The target is a bacterial riboflavin kinase, the enzyme that phosphorylates riboflavin to make flavin mononucleotide. The site spans a hydrophobic patch where strands meet a helix, together with the surrounding loops and their charged side chains. The binder is a helical miniprotein of 94 residues. All structures and effects on binding described here come from computation rather than experiment.

Target sequence: MTSRLTGIVQKHLGRGARLGYPTANIAVAPEAEEGVFFGLTGLEGKNWPSIIFIGTPETFGDTEKRAESHLLDFTGDLYGKEITIEILQKHRDNQKFPDAEALIAQMEQDEAAVREFFKKKE

Starting binder sequence: ESKLKKKIKKFFGKKIKKVKKGGEDDEELEELKKEIMKEAAEKALEAQQDNQAAFFRLFKMLKRWFSSGFSIEELEKSMEKIIEALEEIEKEAQ

Structure prediction before any mutation:
């Protein structure tokens, strides 16, 4: 549906940076398709291979749909910067996990899949 | 300091102490990393059911810390960061 998202990385939504793994979090339109996607995150004139999570957090009182982009091999500060996210492919739907083993296995598969996706584009 | 933070510190402290008593070797360290990853995933699932982004953040943080040549001492220093990550996932659930 929407293949291109734009926004300013919000300070309170870029939670991974404090813990040594920066992410770009932006609000998106309610009609944006939810799921896990592969795409390119544009920042300061450069595109970064990314895995993108689009969903509505299940927090009490928080109904805003968000896209969280995880830039592969990126280091640096993302807060307050304008980014674009170009969606290239839907990888999978959002899902619940029956146990920790299933969660871990899926995260490993997601990481391998996004890296394989961009390896083929070399 | 939250109740969750105290429980996590107690659990990981026991695991780290157990490995130190048996000496530092690659097999014991790799098993500790697996246990930390499993426990972190279990706590994340207790806090959230389907927050893909939060789960991936936690996974990548732990993988990054484990893969950068961490010794047991580095895992001890990283325990507070792991606890902070789990507390953030818990706050996202509230």
């Amino acid at each position: 549906m929407t293949s291109r998202l734009t926004g300013i990385v919000q300070k309170h939504l870029g939670r991974g940076a404090r813990l040594g793994y920066p992410t770009a979090n932006i609000a998106v339109a309610p009609e944006a398709e939810e799921g896990v996607f592969f795409g390119l995150t544009g920042l300061e004139g450069k595109n970064w291979p990314s895995i993108i999570f689009i969903g509505t957090p299940e927090t009490f009182g928080d109904t805003e749909k968000r896209a969280e982009s995880h830039l592969l091999d990126f280091t640096g500060d993302l807060y307050g910067k304008e980014i674009t996210i170009e969606i290239l492919q839907k990888h999978r739907d959002n899902q619940k996990f029956p146990d920790a083993e299933a969660l871990i296995a899926q995260m490993e598969q997601d990481e391998a899949a996004v890296r394989e996706f961009f390896k083929k584009k070399e | 300091e939250s109740k969750l933070k105290k429980k996590i510190k107690k659990f990981f402290g026991k695991k780290i102490k157990k490995v130190k008593k048996g000496g530092e070797d690659d097999e014991e360290l790799e098993e500790l990393k697996k246990e930390i990853m499993k426990e972190a995933a279990e706590k994340a699932l207790e806090a959230q059911q389907d927050n893909q982004a939060a789960f991936f953040r936690l996974f990548k943080m732990l993988k990054r810390w484990f893969s950068s040549g961490f010794s047991i001492e580095e895992l001890e220093k990283s325990m507070e960061k792991i606890i902070e990550a789990l507390e953030e996932i818990e706050k996202e659930a509230q």

The binder's third helix lies across the target's Ile51, Phe53 and Met107. Its second helix rests against the target's Ala100 and Ile104, and its fourth reaches Arg15, Arg18 and Leu19. Each trial modifies the baseline, the best design so far, and is compared with it.

Trial 1 makes the replacements A85N, E88F and E92N in the fourth helix. Ala85 grazes the target's Leu19, while Glu88 and Glu92 form salt bridges with the target's Arg18 and Arg15, respectively. Predicted binding is reduced, and the baseline stays. Asn85 still only grazes Leu19, Phe88 brushes Arg15, and Asn92 has no stable partner. Giving up charge pairs for so little packing probably accounts for the loss.

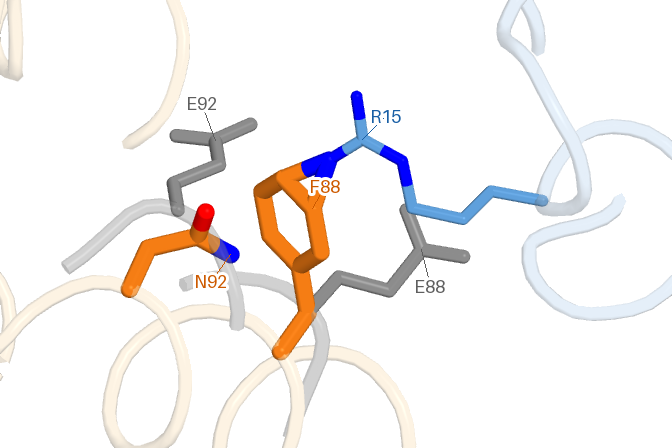
E88F and E92N near the target's Arg15, with the old binder laid onto the new pose; old side chains are gray, new ones orange and target residues blue. Each close-up shows one of several predicted models, with close polar atoms joined by dashes; a bond that most other predictions lack is treated as absent in the text.

Trial 2 combines D50K, Q52N and W65V. Asp50 packs against the target's Lys96 but lies near the like-charged Glu58. Gln52 touches the target's Val36, Phe53 and Asn94 and hydrogen bonds to Arg92 and the Gln95 backbone, while Trp65 hardly reaches Leu19. The combination is expected to enhance affinity, and all three replacements enter the baseline. Lys50 still lies against Lys96, the shorter Asn52 keeps the hydrogen bonds and packs on Phe53, Asn94 and Gln95, and Val65 makes no lasting contact. Relief of the repulsion with Glu58 and a snugger amide are both plausible causes, but they cannot be separated here.

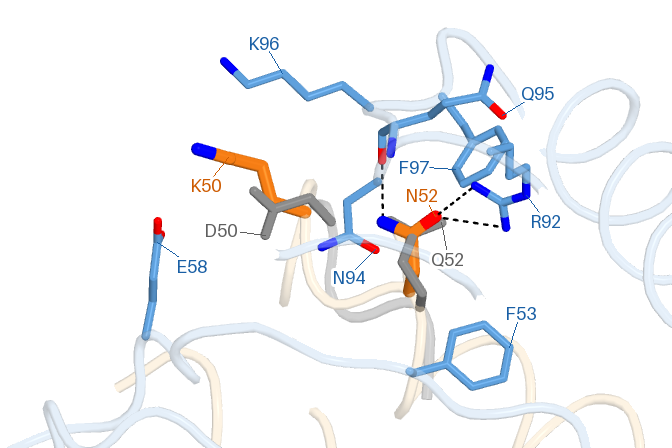
Q52N and D50K among the target's Phe53, Glu58, Arg92, Asn94, Gln95 and Lys96.

Trial 3 introduces R64Y and K81R. Arg64 rests on the target's Gly20 and hydrogen bonds to its backbone, and Lys81 packs on the neighboring Leu19. The result is a large predicted loss, and neither replacement is kept. The binder adopts a different pose, with Tyr64 against the target's Pro22 and Leu72, and Arg81 against Tyr21 and bonded to the Gly76 backbone. Arginine's hold on the Gly20 loop may help position the binder, although either replacement could have caused the move.

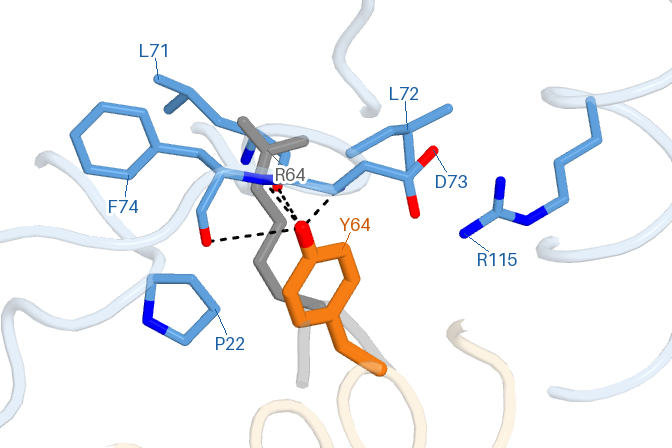
R64Y with the target's Pro22, Leu71, Leu72 and Phe74, the old binder laid onto the new pose.

Trial 4 pairs N52Q, a return to the starting residue, with K60M. Asn52 bonds to the target's Arg92 and Gln95 backbone. Lys60 packs on the target's Tyr21 and forms a salt bridge with Glu111, though it also sits near the positive Arg115. The variant is inferior by the score and is set aside. Gln52 retains the hydrogen bonds but exchanges packing on Asn94 and Gln95 for Phe97. Met60 preserves the packing without the charge, and the binder's Lys63 pairs with Glu111 instead. That substitute bridge may be a poorer one, or the longer amide may fit less well.

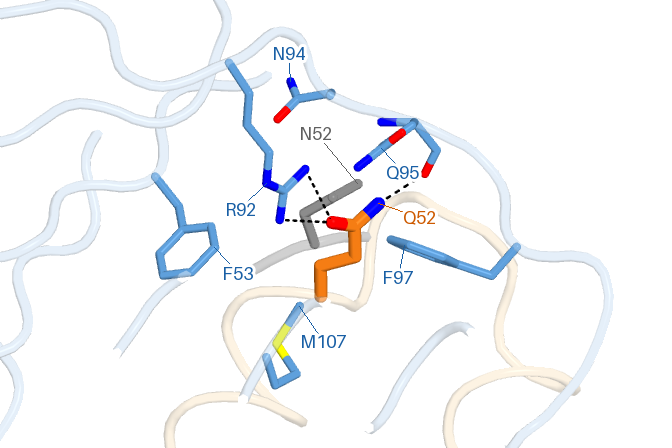
N52Q beside the target's Phe53, Arg92, Asn94, Gln95 and Phe97.

Trial 5 tests F55I and F59L in the third helix. Phe55 packs on the target's Phe97, Leu103 and Met107, and Phe59 on Met107 and Glu108. The pair is predicted to be severely damaging and is dropped. Ile55 keeps Leu103 and Met107 but no longer reaches Phe97, while Leu59 settles against Leu103, Ile104 and Met107. Both new residues are hydrophobic, so the loss suggests that this surface also needs the reach and breadth of a ring at one or both positions.

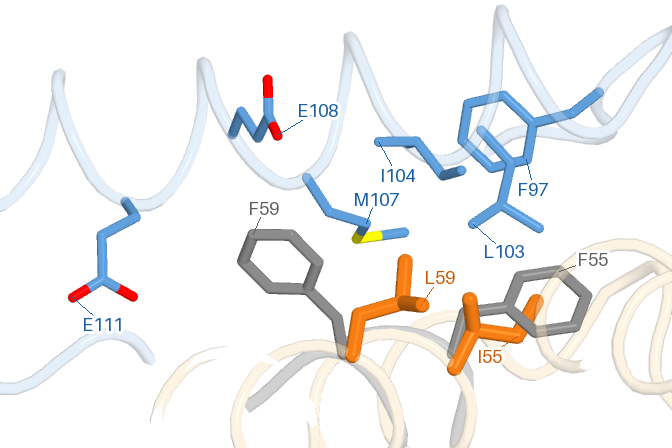
F59L and F55I against the target's Phe97, Leu103, Ile104, Met107 and Glu108.

Trial 6 brings together N52S and F55Y, changing the amide that bonds to the target's Arg92 and Gln95 and the ring that lies on Phe97, Leu103 and Met107. Predicted binding is sharply reduced, so the baseline stands. No reliable pose emerges from which to read new contacts. Serine may be too short to span the polar partners, and tyrosine may push a hydroxyl into a nonpolar space, but both ideas rest on general chemistry.

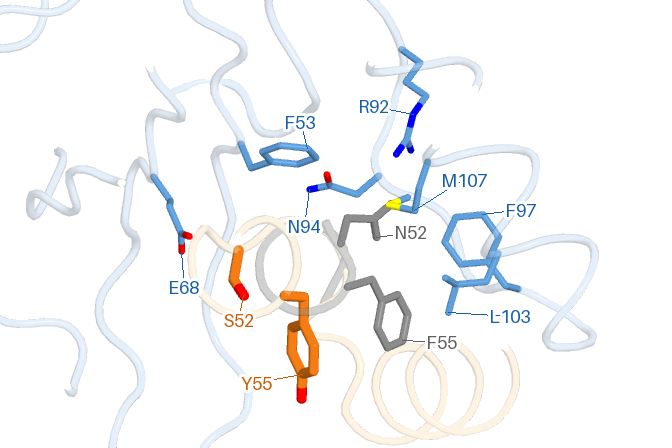
N52S and F55Y laid onto the earlier design's pose, near the target's Phe53, Arg92, Phe97, Leu103 and Met107.

In trial 7 the replacements are R57L and K60W. Arg57 forms a salt bridge with the target's Glu68, hydrogen bonds to His12 and packs on His70, with the like-charged Arg15 nearby. Lys60 pairs with the target's Glu111. The changes are expected to reduce affinity greatly and are not carried forward. The pose shifts: Leu57 meets the target's His12, Leu13, Tyr21 and Thr23, Trp60 meets Ile51, His70 and Glu111, and the binder's Asn52 loses its bond to Arg92. Added hydrophobic contact apparently cannot replace the charge pairs that help keep this helix in register.

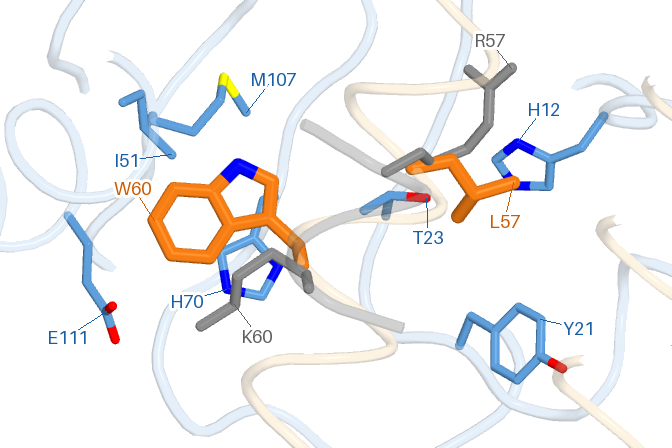
R57L and K60W with the target's His12, Tyr21, Thr23, Ile51, His70 and Glu111.

Trial 8 makes F56L and M61G. Phe56 sits in the middle of the site, touching the target's Ile51, Phe53, His70, Met107, Asp110 and Glu111, and Met61 packs on Leu19. A large predicted loss follows, and the baseline is retained. The complex cannot be modelled with confidence. Leucine could underfill the central pocket, while glycine removes a packing side chain and tends to destabilize a helix; either might be enough.

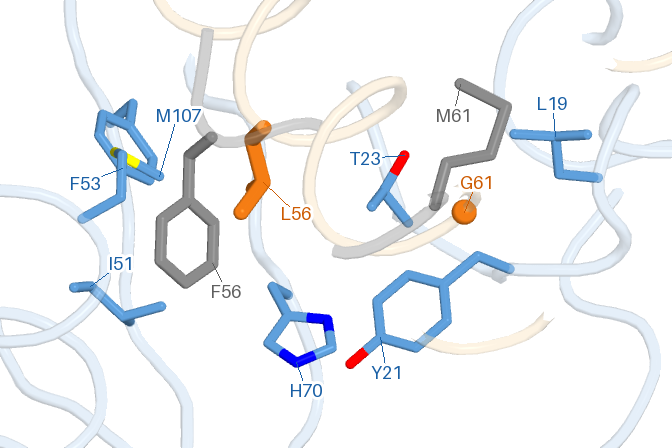
F56L and M61G with the target's Leu19, Ile51, Phe53, His70 and Met107.

Trial 9 turns to A41L and Q49D. Ala41 packs on the target's Ala100 and Ile104, and Gln49 only skims the Gln95 to Phe97 loop. Predicted binding is essentially unchanged, and the baseline remains. Leu41 adds contact with the target's Leu103 and Asp49 forms a salt bridge with Lys96, but the binder's Phe56 loses Asp110 and Glu111, and its Glu84 loses a bridge to Arg18. The gains may be offset, or these peripheral contacts may simply contribute little.

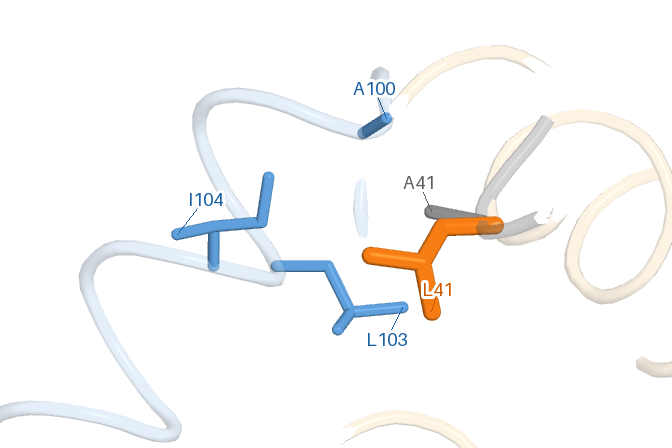
A41L facing the target's Ala100, Leu103 and Ile104.

Trial 10 combines K38Y with N52A. Lys38 makes glancing contact with the target's Ala100, Glu101 and Ile104, while Asn52 bonds to Arg92 and Gln95. The variant is far inferior by the score and is discarded. Tyr38 packs on Ala100, but Ala52 has no persistent contact, and the binder's Lys50 and Phe55 lose the target's Lys96 and Phe97. Removing the amide is the likelier cause, as it seems to secure this loop, though the tyrosine is not tested alone.

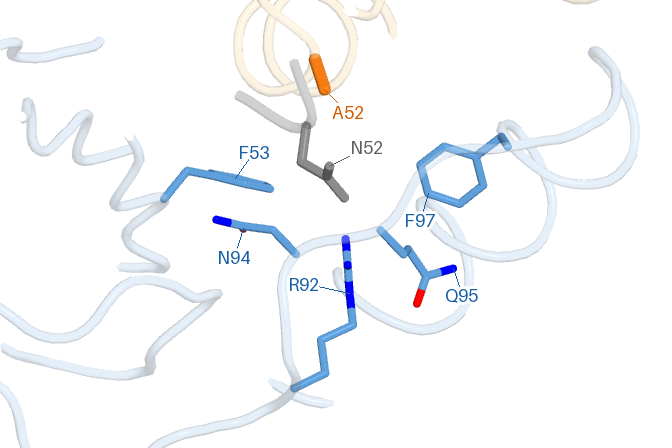
N52A beside the target's Phe53, Arg92, Asn94, Gln95 and Phe97.

Trial 11 applies E42K and K60L. Glu42 just brushes the target's Ala100, and Lys60 lies on Tyr21 while pairing with Glu111. The pair is expected to reduce affinity, leaving the baseline in place. Lys42 remains marginal, and Leu60 packs on Tyr21 and Glu111 without a charge. The binder's Lys63 again takes over the bridge, while Asn52 loses its bond to the target's Arg92. The resemblance to trial 4 suggests that position 60 supplies a well-placed charge as well as packing.

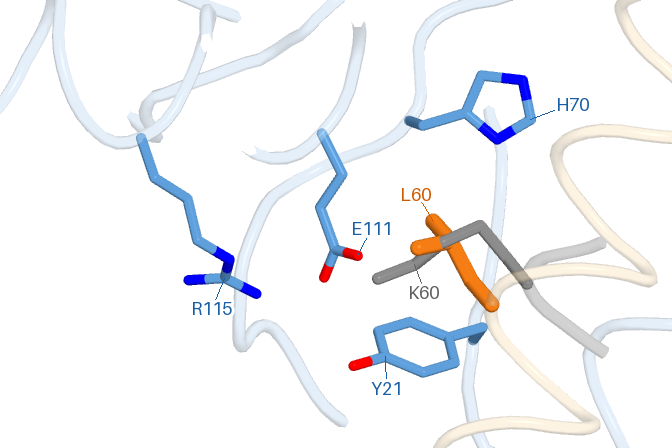
K60L among the target's Tyr21, His70, Glu111 and Arg115.

Trial 12 introduces F59Y and K81Y. Phe59 lies on the target's Met107 and Glu108, and Lys81 on Leu19. Both are predicted to be tolerated together, with no clear gain, so neither is adopted. Each tyrosine keeps its predecessor's partners, and the binder's Arg64 moves its backbone hydrogen bond from the target's Gly20 to Leu19. Position 59 probably accepts a hydroxyl because it borders a polar part of the target helix.

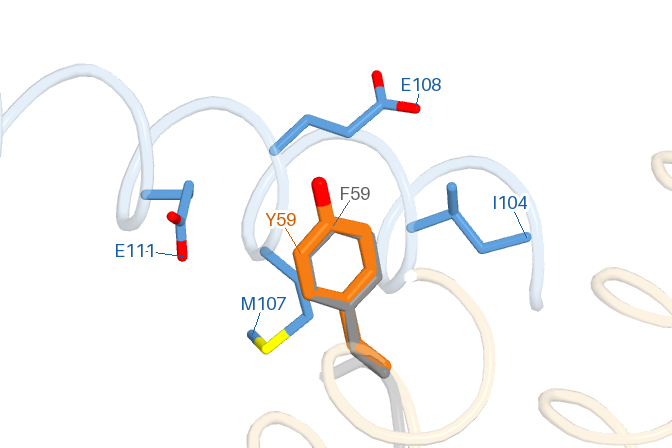
F59Y next to the target's Ile104, Met107, Glu108 and Glu111.

Trial 13 makes Q49E, R57Y and R64E. Gln49 skims the target's Lys96 loop, Arg57 bridges to Glu68, and Arg64 bonds to the Gly20 backbone. Predicted binding is greatly reduced, and the set is rejected. Glu49 gains a salt bridge with Lys96, but Tyr57 lies on the target's Leu19 and Tyr21, Glu64 only grazes Tyr21, and the binder's Asn52 loses its hydrogen bonds. Since an acid at position 49 was tolerated in trial 9, the missing arginines are the more probable explanation.

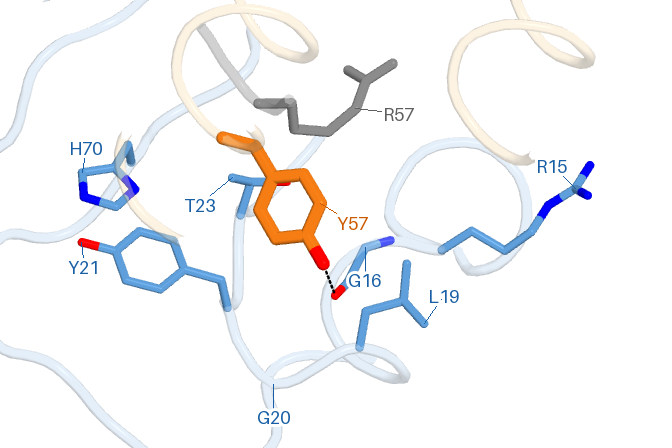
R57Y with the target's Arg15, Leu19, Gly20, Tyr21 and His70.

Trial 14 tests G13V, E87D and E88K. The binder's Gly13 and Glu87 have no regular contact with the target, whereas Glu88 packs on its Leu13 and Arg15. The outcome is a predicted loss, and the baseline holds. Val13 and Asp87 stay off the interface, and Lys88 keeps only Leu13. A positive charge may be unwelcome near Arg15, but the contacts do not explain why the binder's Asn52, Phe55 and Phe56 also lose some packing.

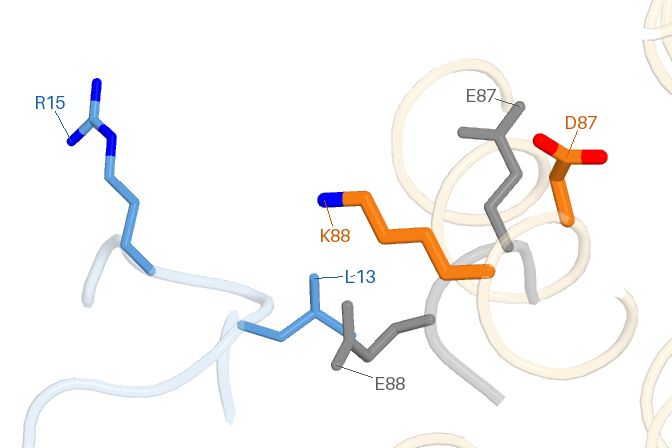
E88K and E87D with the target's Leu13 and Arg15.

Trial 15 pairs K38R with F59W. Lys38 lightly touches the target's Ala100, Glu101 and Ile104, and Phe59 packs on Met107 and Glu108. The pair is predicted to be advantageous and joins the baseline. Arg38 forms a salt bridge with Glu101. Trp59 keeps the earlier contacts and extends to the target's Glu111, which loses packing from the binder's Phe56 and Lys60 but stays charge-paired with Lys60. The broader ring and the new bridge could each contribute, and neither is isolated.

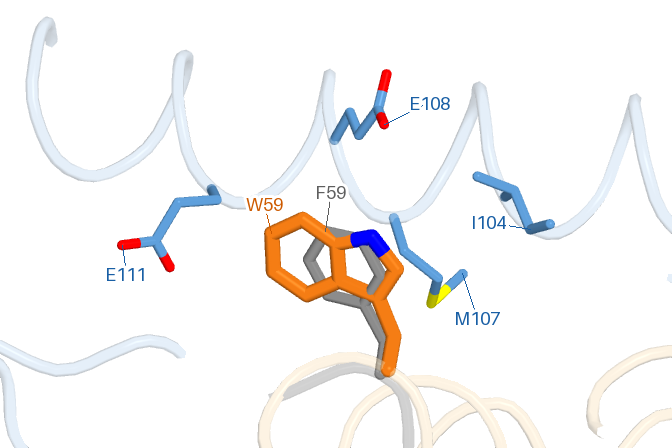
F59W against the target's Ile104, Met107, Glu108 and Glu111.

Trial 16 combines E24G, N51S and K60M. Glu24 is away from the interface, Asn51 makes a backbone hydrogen bond with the target's Glu58, and Lys60 packs on Tyr21 and bridges to Glu111. The set is predicted to be strongly damaging and is not kept. Gly24 remains without a partner, Ser51 only grazes the target's Phe53, and Met60 packs on Tyr21 and Glu111. The binder's Gln49 and Lys50 also lose their backbone bonds to Glu58. Loosening this loop probably compounds the loss of the salt bridge.

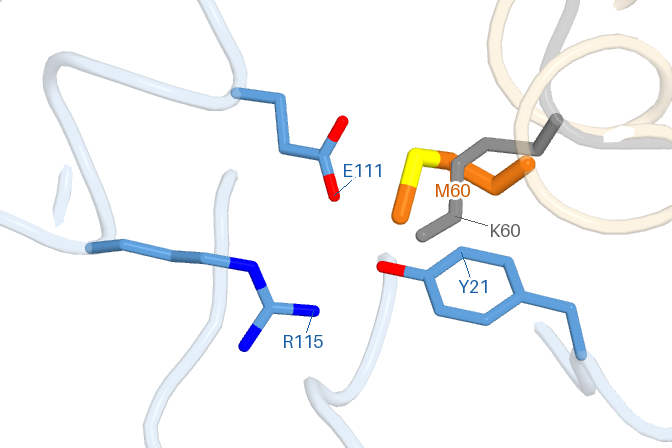
K60M beside the target's Tyr21, Glu111 and Arg115.

The best design overall is that of trial 15, which carries K38R, D50K, Q52N, F59W and W65V. Its predicted binding is improved over the start, and its interface is modelled with confidence.

Final binder sequence: ESKLKKKIKKFFGKKIKKVKKGGEDDEELEELKKEIMREAAEKALEAQQKNNAAFFRLWKMLKRVFSSGFSIEELEKSMEKIIEALEEIEKEAQ

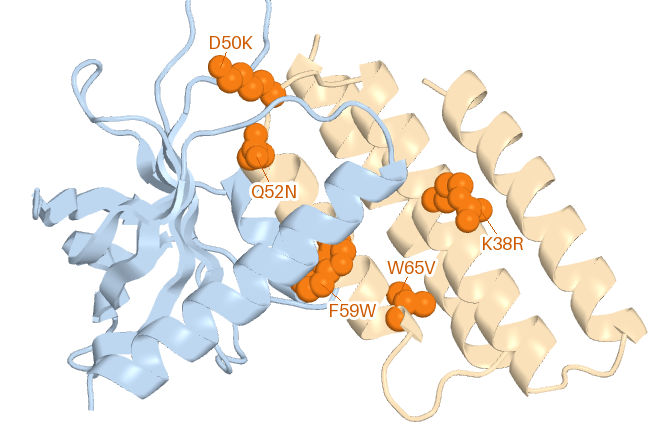
The final complex, with the target pale blue, the binder pale orange and side chains that differ from the start as orange spheres.

The predictions favor an aromatic core on the binder's third helix, though every inference here comes from grouped replacements. Phe55 covers the target's Phe97, Leu103 and Met107, Phe56 sits among Ile51, Phe53 and His70, and position 59 takes a large ring over Met107 and Glu108, with tryptophan in the best design. Met61 adds packing on the target's Leu19 and Tyr21.

Around that core, the predictions favor specific polar partners: an amide at binder position 52, preferably asparagine, for the target's Arg92 and Gln95 backbone, Arg57 for Glu68, Lys60 for Glu111, and Arg64 for the Gly20 backbone. The best design also places Arg38 against the target's Glu101, runs its Gln49 to Asn51 backbone along Glu58 with no acid at position 50, and keeps fourth-helix glutamates facing Arg15 and Arg18. Extra contacts at binder positions 41 and 49 bring no predicted gain. The changes to avoid, on this evidence, are shrinking the core rings, cutting position 52 down to serine or alanine, and trading the charged side chains at 57, 60 and 64 for hydrophobic bulk.